# Reading a minibinder's interface with KdsC

The target is KdsC, a 3-deoxy-D-manno-octulosonate 8-phosphate phosphatase from Betaproteobacteria. The site considered here is mostly helical, with a few adjoining loop residues.

Target sequence: MKKEVSEKAKVIEAVLFDVDGVMTDGKIYCSENGETLKAFNAADGLGIKLLQDFEIMTGVISGRDSAALRYRLNELNIQHLYLGVEEKLNAFENFLEQTGLKPDVVAFIGDDLPDLPILTRCGLSIGPSNSSSEVLSRVDYVTVHPGGEGSIREVVEIILKAKGFWDSYIKDLC

Starting minibinder, 69 residues: MSFEEATRRHRLYYLKLFRYRVRRALRQGQKLSLEDIERIAQKSFDKQKEVYLKDLAEAMRRAREEQQQ

Modelled complex:
């Protein structure tokens, strides 16, 4: 792990992420009834719950909104939801105002061009390996795992390791 | 990271780790005596002291390197 990424990860108090291409592999399953299905990764789910167990805020900023998405986000107890947004930067600014957090303690995981306004302003910027080239060249860290395949879990492990919580969590399980 | 920031972080991390461990034990159905709670607090403090001293040593190293440039 590069020292600069670990130092930024130490101060993180909130992790926000996109849905399509981050929580999912980016595929949209459309039917005549709209988007009725999304596939999520189980390891990411555990990672999100671990962040919450260590009192690190979790949130989602997405240009899409669907019943399948809301079901999963509610199941994970993610309470900072910005769904169906037209401009993600506005949602990010609202989150900062609502929580009183400064950008430097917020991590964001995004994969595509609409995420760039947040990725260039947050404290720890991350792109999954399947991200667009414009994202990959600008973020602090590119995950080995692609979106929908453990990218969020990888980031969670980085943050918890940097804070010294991961070793204790593992030892407590063993 | 400054000396003051590392100290503030140590307090936060100790409390977060301690509360995590207490909540985990309660979710597992454990009945925690006062002695159990004190033990959890001590283990959490010892871990966070280790992290704090590592962060402090790193901050001191960086400060020395910047002064020599």
């Amino acid at each position: 792990m590069k020292k600069e990424v670990s130092e930024k990860a130490k101060v993180i108090e909130a992790v926000l992420f996109d849905v399509d291409g981050v929580m999912t592999d980016g595929k949209i399953y459309c039917s005549e009834n709209g988007e009725t299905l999304k596939a999520f990764n189980a390891a990411d789910g555990l990672g999100i719950k671990l962040l919450q167990d260590f009192e690190i805020m979790t949130g989602v900023i997405s240009g899409r909104d669907s019943a399948a998405l809301r079901y999963r986000l509610n199941e994970l107890n993610i309470q900072h939801l910005y769904l169906g947004v037209e401009e993600k930067l506005n949602a990010f600014e609202n989150f900062l105002e609502q929580t009183g957090l400064k950008p430097d303690v917020v991590a964001f995981i995004g994969d595509d061009l609409p995420d760039l306004p947040i990725l260039t302003r947050c404290g720890l910027s991350i792109g999954p390996s399947n991200s667009s080239s414009e994202v990959l060249s600008r973020v602090d860290y590119v995950t080995v795992h692609p979106g929908g395949e453990g990218s969020i879990r990888e980031v969670v492990e980085i943050i918890l390791k940097a804070k010294g919580f991961w070793d204790s969590y593992i030892k407590d399980l063993c | 990271m400054s000396f003051e920031e590392a100290t503030r972080r140590h307090r936060l991390y100790y409390l977060k780790l301690f509360r995590y461990r207490v909540r985990r034990a309660l979710r597992q159905g454990q009945k925690l005596s006062l002695e159990d709670i004190e033990r959890i607090a001590q283990k959490s403090f010892d871990k966070q002291k280790e992290v704090y001293l590592k962060d402090l040593a790193e901050a001191m190293r960086r400060a020395r390197e910047e002064q020599q440039q």

All structures and binding outcomes here are computed predictions, not measurements. Each variant mutates the baseline, meaning the best binder so far, and is compared with it. The starting binder cannot be placed reliably on the target.

## 1. E58V

Problem: Does E58V, in the binder's second helix, favour binding or disfavour it?

Solution: Neither, the prediction suggests. Trading a negative charge for a small hydrophobic branch leaves the binder's placement uncertain, and the baseline stands.

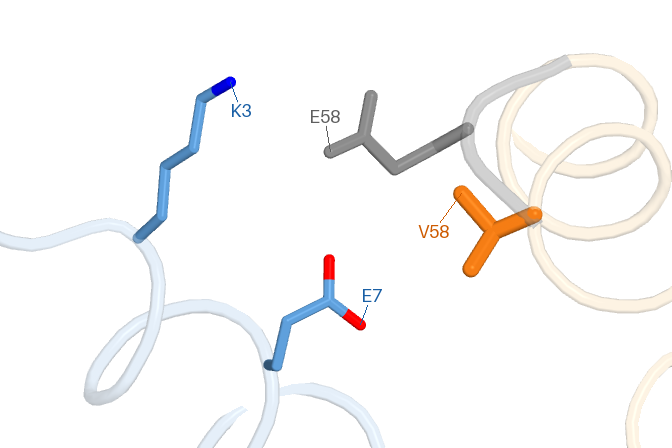
E58V near target K3 and E7, with the old side chain gray, the new one orange and target residues blue. Dashes in these pictures mark polar contacts in a single prediction; a bond that most other predictions lack is treated as absent in the text.

## 2. Y20K

Problem: Where does Y20K, in the binder's first helix, belong: stronger binder, weaker binder, or no change?

Solution: Weaker binder, as predicted here. Neither version docks reliably, so contacts cannot explain the cost of replacing an aromatic ring with a flexible, charged chain. Tyrosine stays.

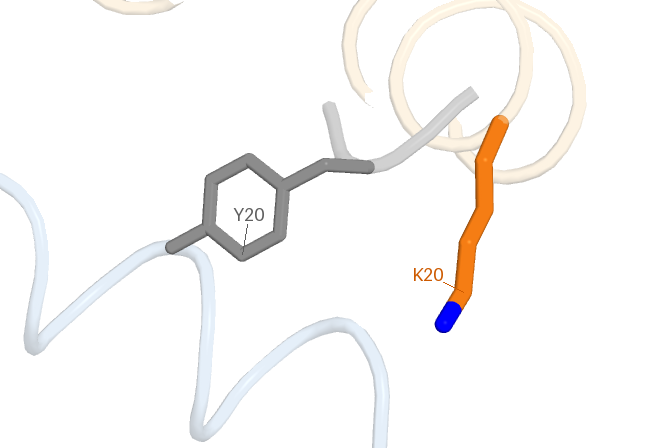
Y20K, with the old binder laid onto the new pose and no target residue near enough to draw.

## 3. Y13I

Problem: How does Y13I, in the first helix, alter the way the binder recognises the target?

Solution: Predicted recognition is essentially unchanged. Tyrosine has no dependable placement, whereas isoleucine rests against target F165. This hydrophobic contact brings no clear gain, and the mutation is set aside.

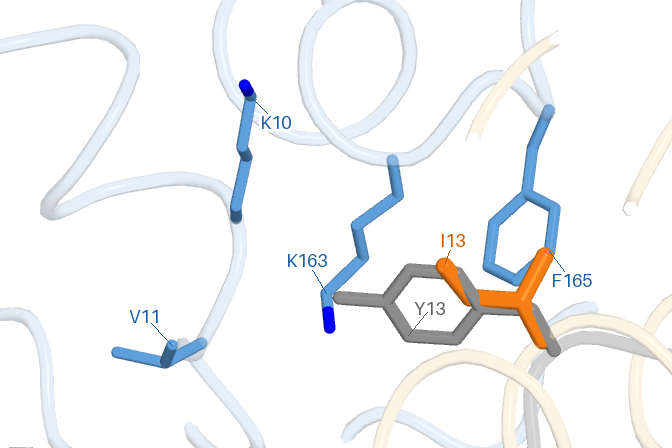
Y13I beside target K10, V11, K163 and F165.

## 4. R24K

Problem: Could R24K, in the first helix, weaken the interaction with the target?

Solution: Unlikely; it is expected to stay similar. The positive charge is preserved, and the docking remains unresolved. The baseline keeps arginine.

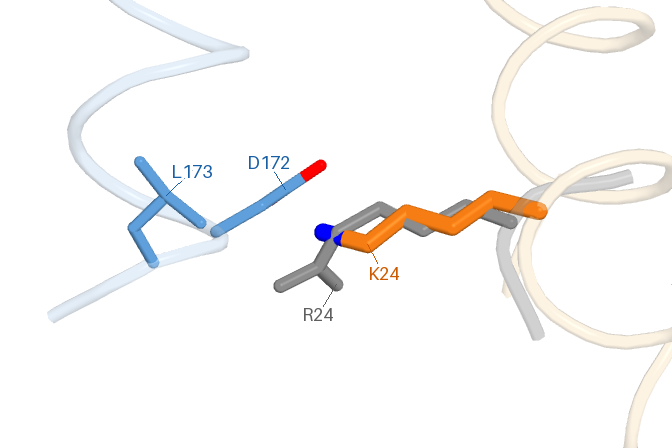
R24K near target D172 and L173.

## 5. E58M

Problem: How does E58M change binding?

Solution: It leaves predicted binding as is. Unlike glutamate, methionine has a defined contact, lying against target K3. Still, neither hydrophobic replacement at this second-helix position displaces the baseline.

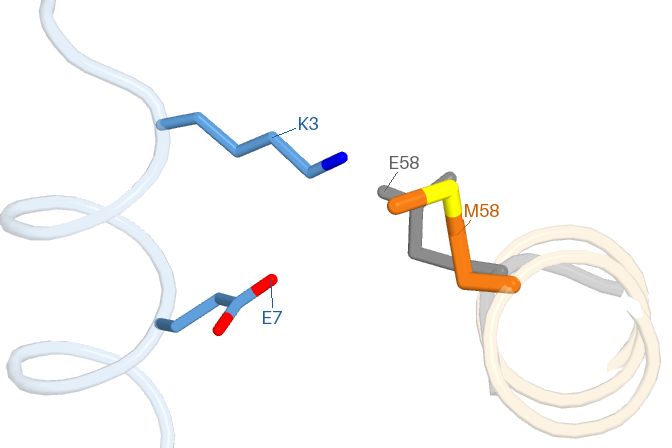
E58M with target K3 and E7.

## 6. R61V

Problem: Does R61V, late in the second helix, favour binding or disfavour it?

Solution: Neither, it seems from the prediction. Arginine's partners are unknown in the baseline, and valine finds no lasting hold on the target. Arginine remains.

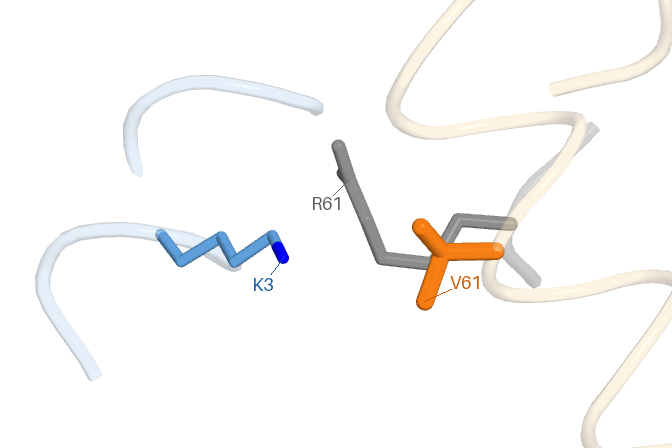
R61V near target K3.

## 7. Y20I

Problem: Does Y20I give a stronger binder, a weaker binder, or no change?

Solution: A weaker binder is predicted, so tyrosine stays. There are no trustworthy contacts to compare. Since lysine and isoleucine both fall short, this position may prefer an aromatic ring; hydrophobicity alone seems insufficient.

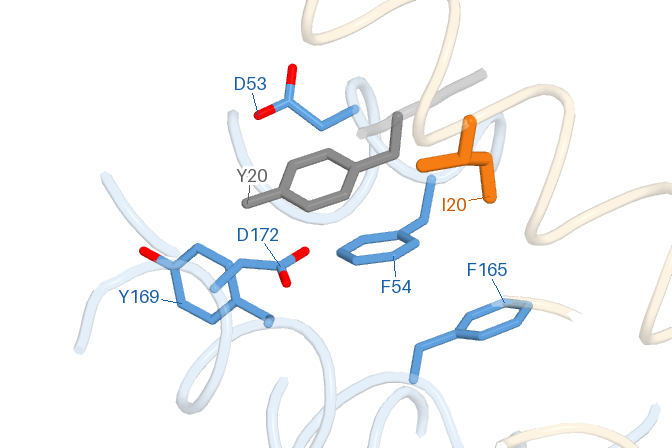
Y20I among target D53, F54, F165, Y169 and D172.

## 8. Y13H

Problem: How does Y13H alter the way the binder recognises the target?

Solution: Predicted recognition improves, and Y13H enters the baseline. Where tyrosine's placement is uncertain, histidine hydrogen-bonds to target K163 and nestles against both K163 and F165. Isoleucine also reaches F165 without benefit, so a compact ring may fit this spot better than either a branched chain or the longer tyrosine.

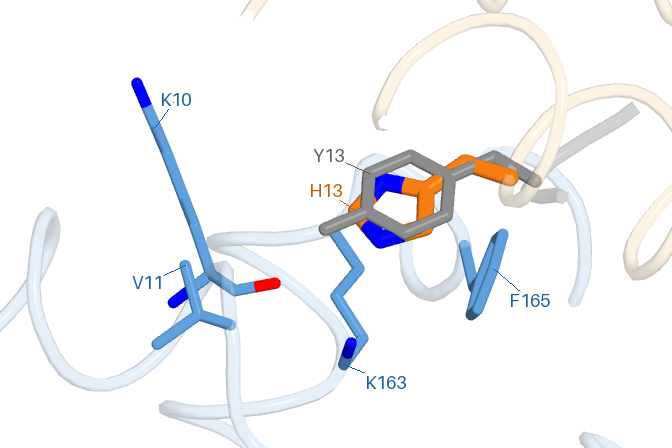
Y13H beside target K10, V11, K163 and F165.

## 9. R9L

Problem: Could R9L, in the first helix, weaken the interaction with the target?

Solution: Unlikely; it is predicted to strengthen it greatly. Arginine presses against target K10, bringing two positive charges together. Leucine instead meets the hydrophobic target V11. The gain plausibly combines relief from repulsion with better nonpolar packing, though this variant cannot separate the two. R9L is carried forward.

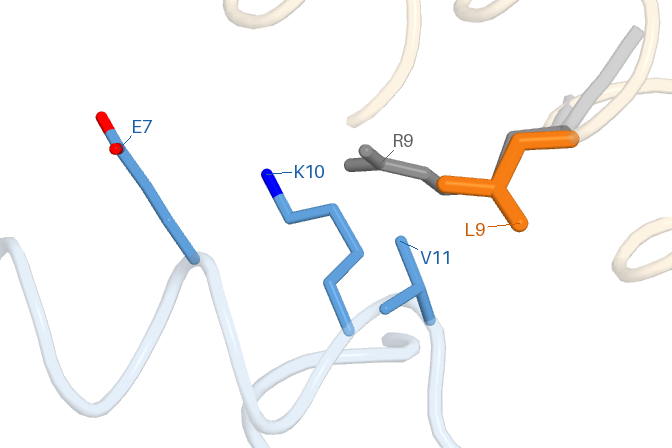
R9L with target E7, K10 and V11.

## 10. K47E

Problem: Briefly, how does K47E, in the second helix, change binding?

Solution: It boosts predicted binding and joins the baseline. Lysine only grazes target G164, D167 and S168, whereas glutamate hydrogen-bonds to S168. Elsewhere, binder K43 gains a salt bridge to target D172, and binder R23 settles against target E55. The benefit may therefore be spread across the interface.

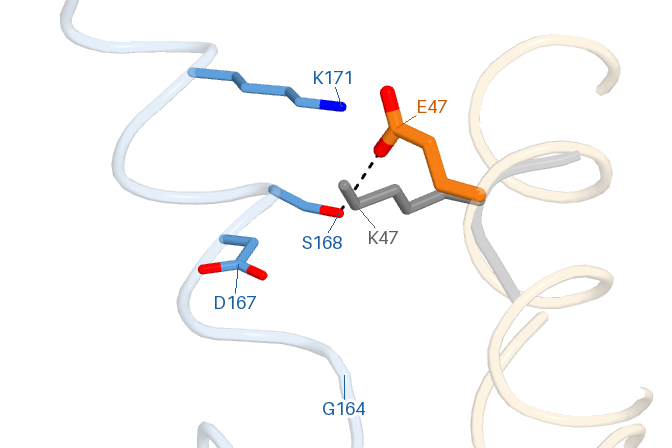
K47E near target G164, D167, S168 and K171.

## 11. E47R

Problem: Does E47R favour binding or disfavour it?

Solution: It disfavours binding in the prediction. Arginine exchanges the bond to target S168 for a hydrogen bond to the target's G164 backbone and a salt bridge with its D167. Meanwhile, binder K43 loses its bridge to target D172. That bridge is absent with either lysine or arginine at position 47, suggesting that glutamate helps orient K43, one helical turn away. Glutamate stays.

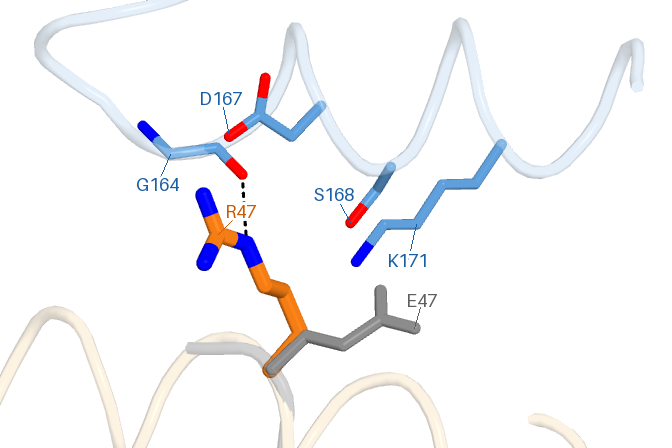
E47R near target G164, D167, S168 and K171.

## 12. Q48K

Problem: Which bin suits Q48K, in the second helix: stronger binder, weaker binder, or no change?

Solution: Weaker binder, by prediction. Glutamine hydrogen-bonds to the target backbone at K163 and G164, while lysine keeps only the link to K163. The neutral amide probably matches this stretch of backbone better, and it is retained.

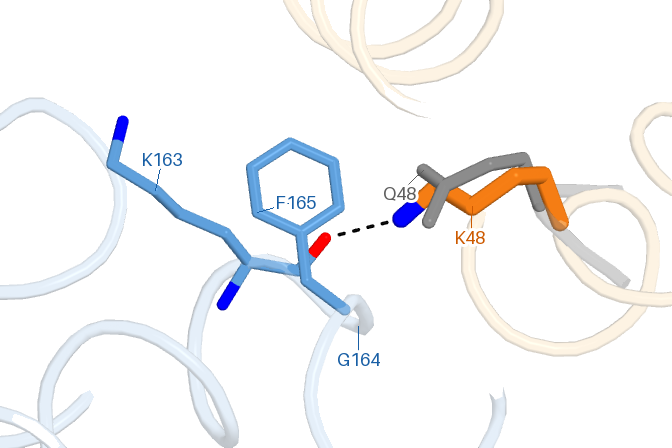
Q48K beside target K163, G164 and F165.

## 13. K49F

Problem: How does K49F, in the second helix, alter recognition of the target?

Solution: Modelled recognition is about the same. Neither side chain engages the target consistently. Elsewhere, binder H13 loses a hydrogen bond to the target's K10 backbone and binder R23 loses its packing against target E55, while binder R61 is no longer near the like charge of target K3. These shifts may offset one another. The baseline is unchanged.

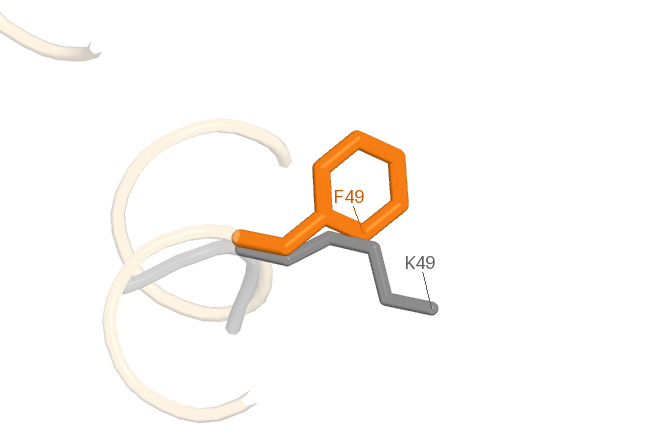
K49F, with no target residue close enough to draw.

## 14. Y52F

Problem: Could Y52F, in the second helix, weaken the interaction?

Solution: Unlikely; it is expected to stay similar. With or without its hydroxyl, the ring makes no persistent target contact. Binder R23 loses a hydrogen bond to the target's D53 backbone, apparently at little cost. The mutation is not kept.

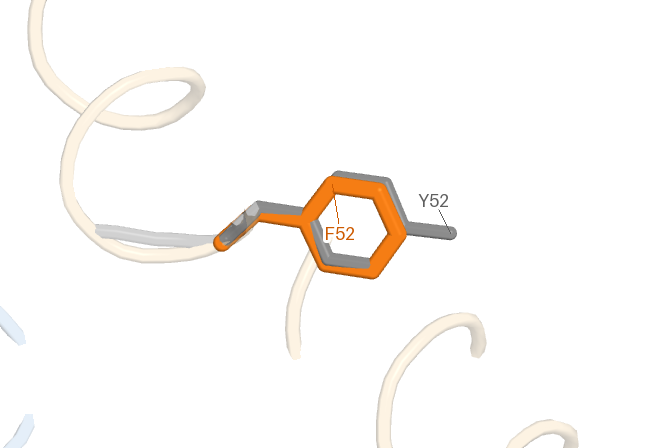
Y52F, with no target residue within drawing range.

## 15. H13F

Problem: How does H13F change binding?

Solution: It leaves predicted binding much as it is. Phenylalanine gives up histidine's hydrogen bonds to target K163 and the K10 backbone, but lies against target K10, K163 and F165. Binder K16 also loses its salt bridge to target E13. Ring packing may compensate, so histidine's hydrogen bonds do not appear essential. The baseline keeps histidine.

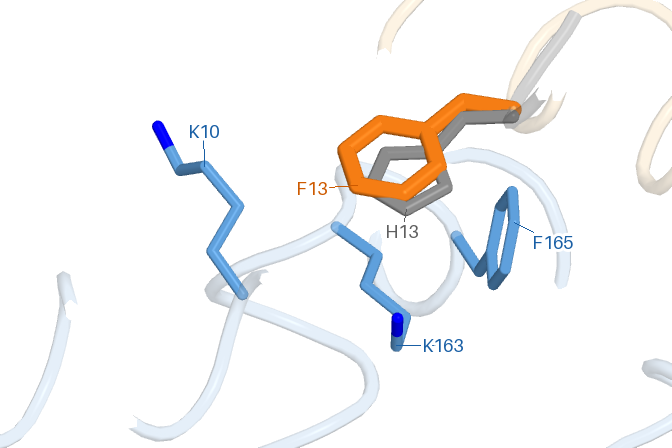
H13F beside target K10, K163 and F165.

## 16. Y20P

Problem: Does Y20P favour binding or disfavour it?

Solution: It strongly disfavours predicted binding. Proline touches target D53 and F54, as tyrosine does, and binder R24 even gains a salt bridge to target D172, so the contacts alone do not explain the drop. Proline lacks both a broad aromatic face and a backbone amide hydrogen, and may destabilise the binder's first helix. Tyrosine stays.

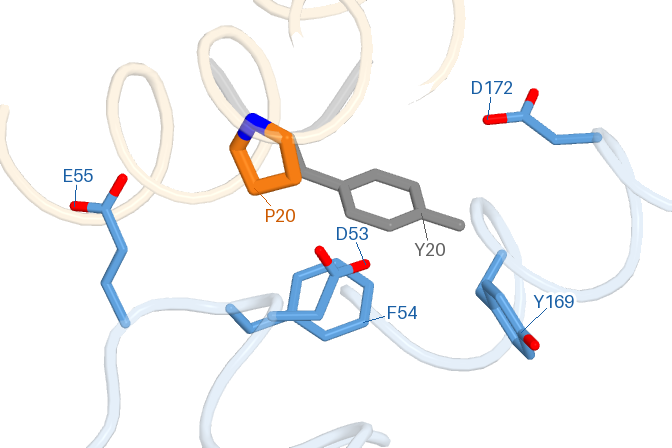
Y20P among target D53, F54, E55, Y169 and D172.

## What this target wants from a binder

The best design carries R9L, Y13H and K47E. It is predicted to bind far better than the start, with a confidently modelled interface.

Final sequence: MSFEEATRLHRLHYLKLFRYRVRRALRQGQKLSLEDIERIAQKSFDEQKEVYLKDLAEAMRRAREEQQQ

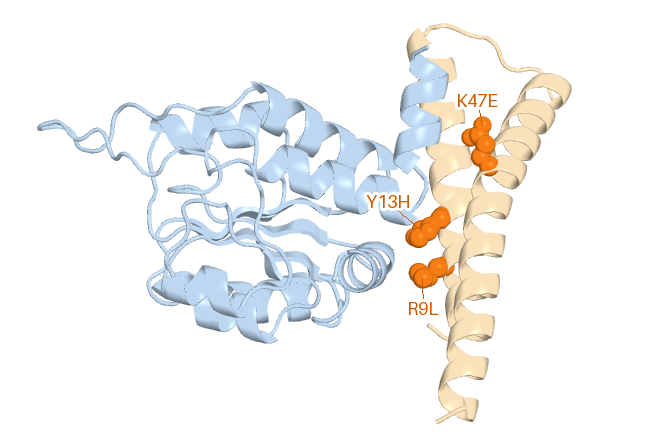
The whole final complex, with the target pale blue, the binder pale orange and side chains that differ from the start as orange spheres.

On the binder's first helix, the predictions favour a hydrophobic leucine at position 9 against target V11, a compact ring such as histidine or phenylalanine at 13 against target K163 and F165, and tyrosine at 20 against target D53 and F54. On the second helix, they favour glutamate at 47 for target S168 and glutamine at 48 for the target backbone at K163 and G164.

In the modelled complex, binder L17 adds packing against target F165, and salt bridges surround these contacts. Binder K16 pairs with target E13, binder R19 and R23 with target E55, and binder R21 and K43 with target D172. Binder D55, E58 and R62 pair with target K10, K3 and E7, respectively. Most of these positions are not varied, so their individual worth is unknown.

The predictions disfavour arginine at binder position 9, positive side chains at 47, lysine at 48, and lysine, isoleucine or especially proline at 20. Phenylalanine at 49 or 52, where the binder makes no lasting target contact, offers no predicted advantage.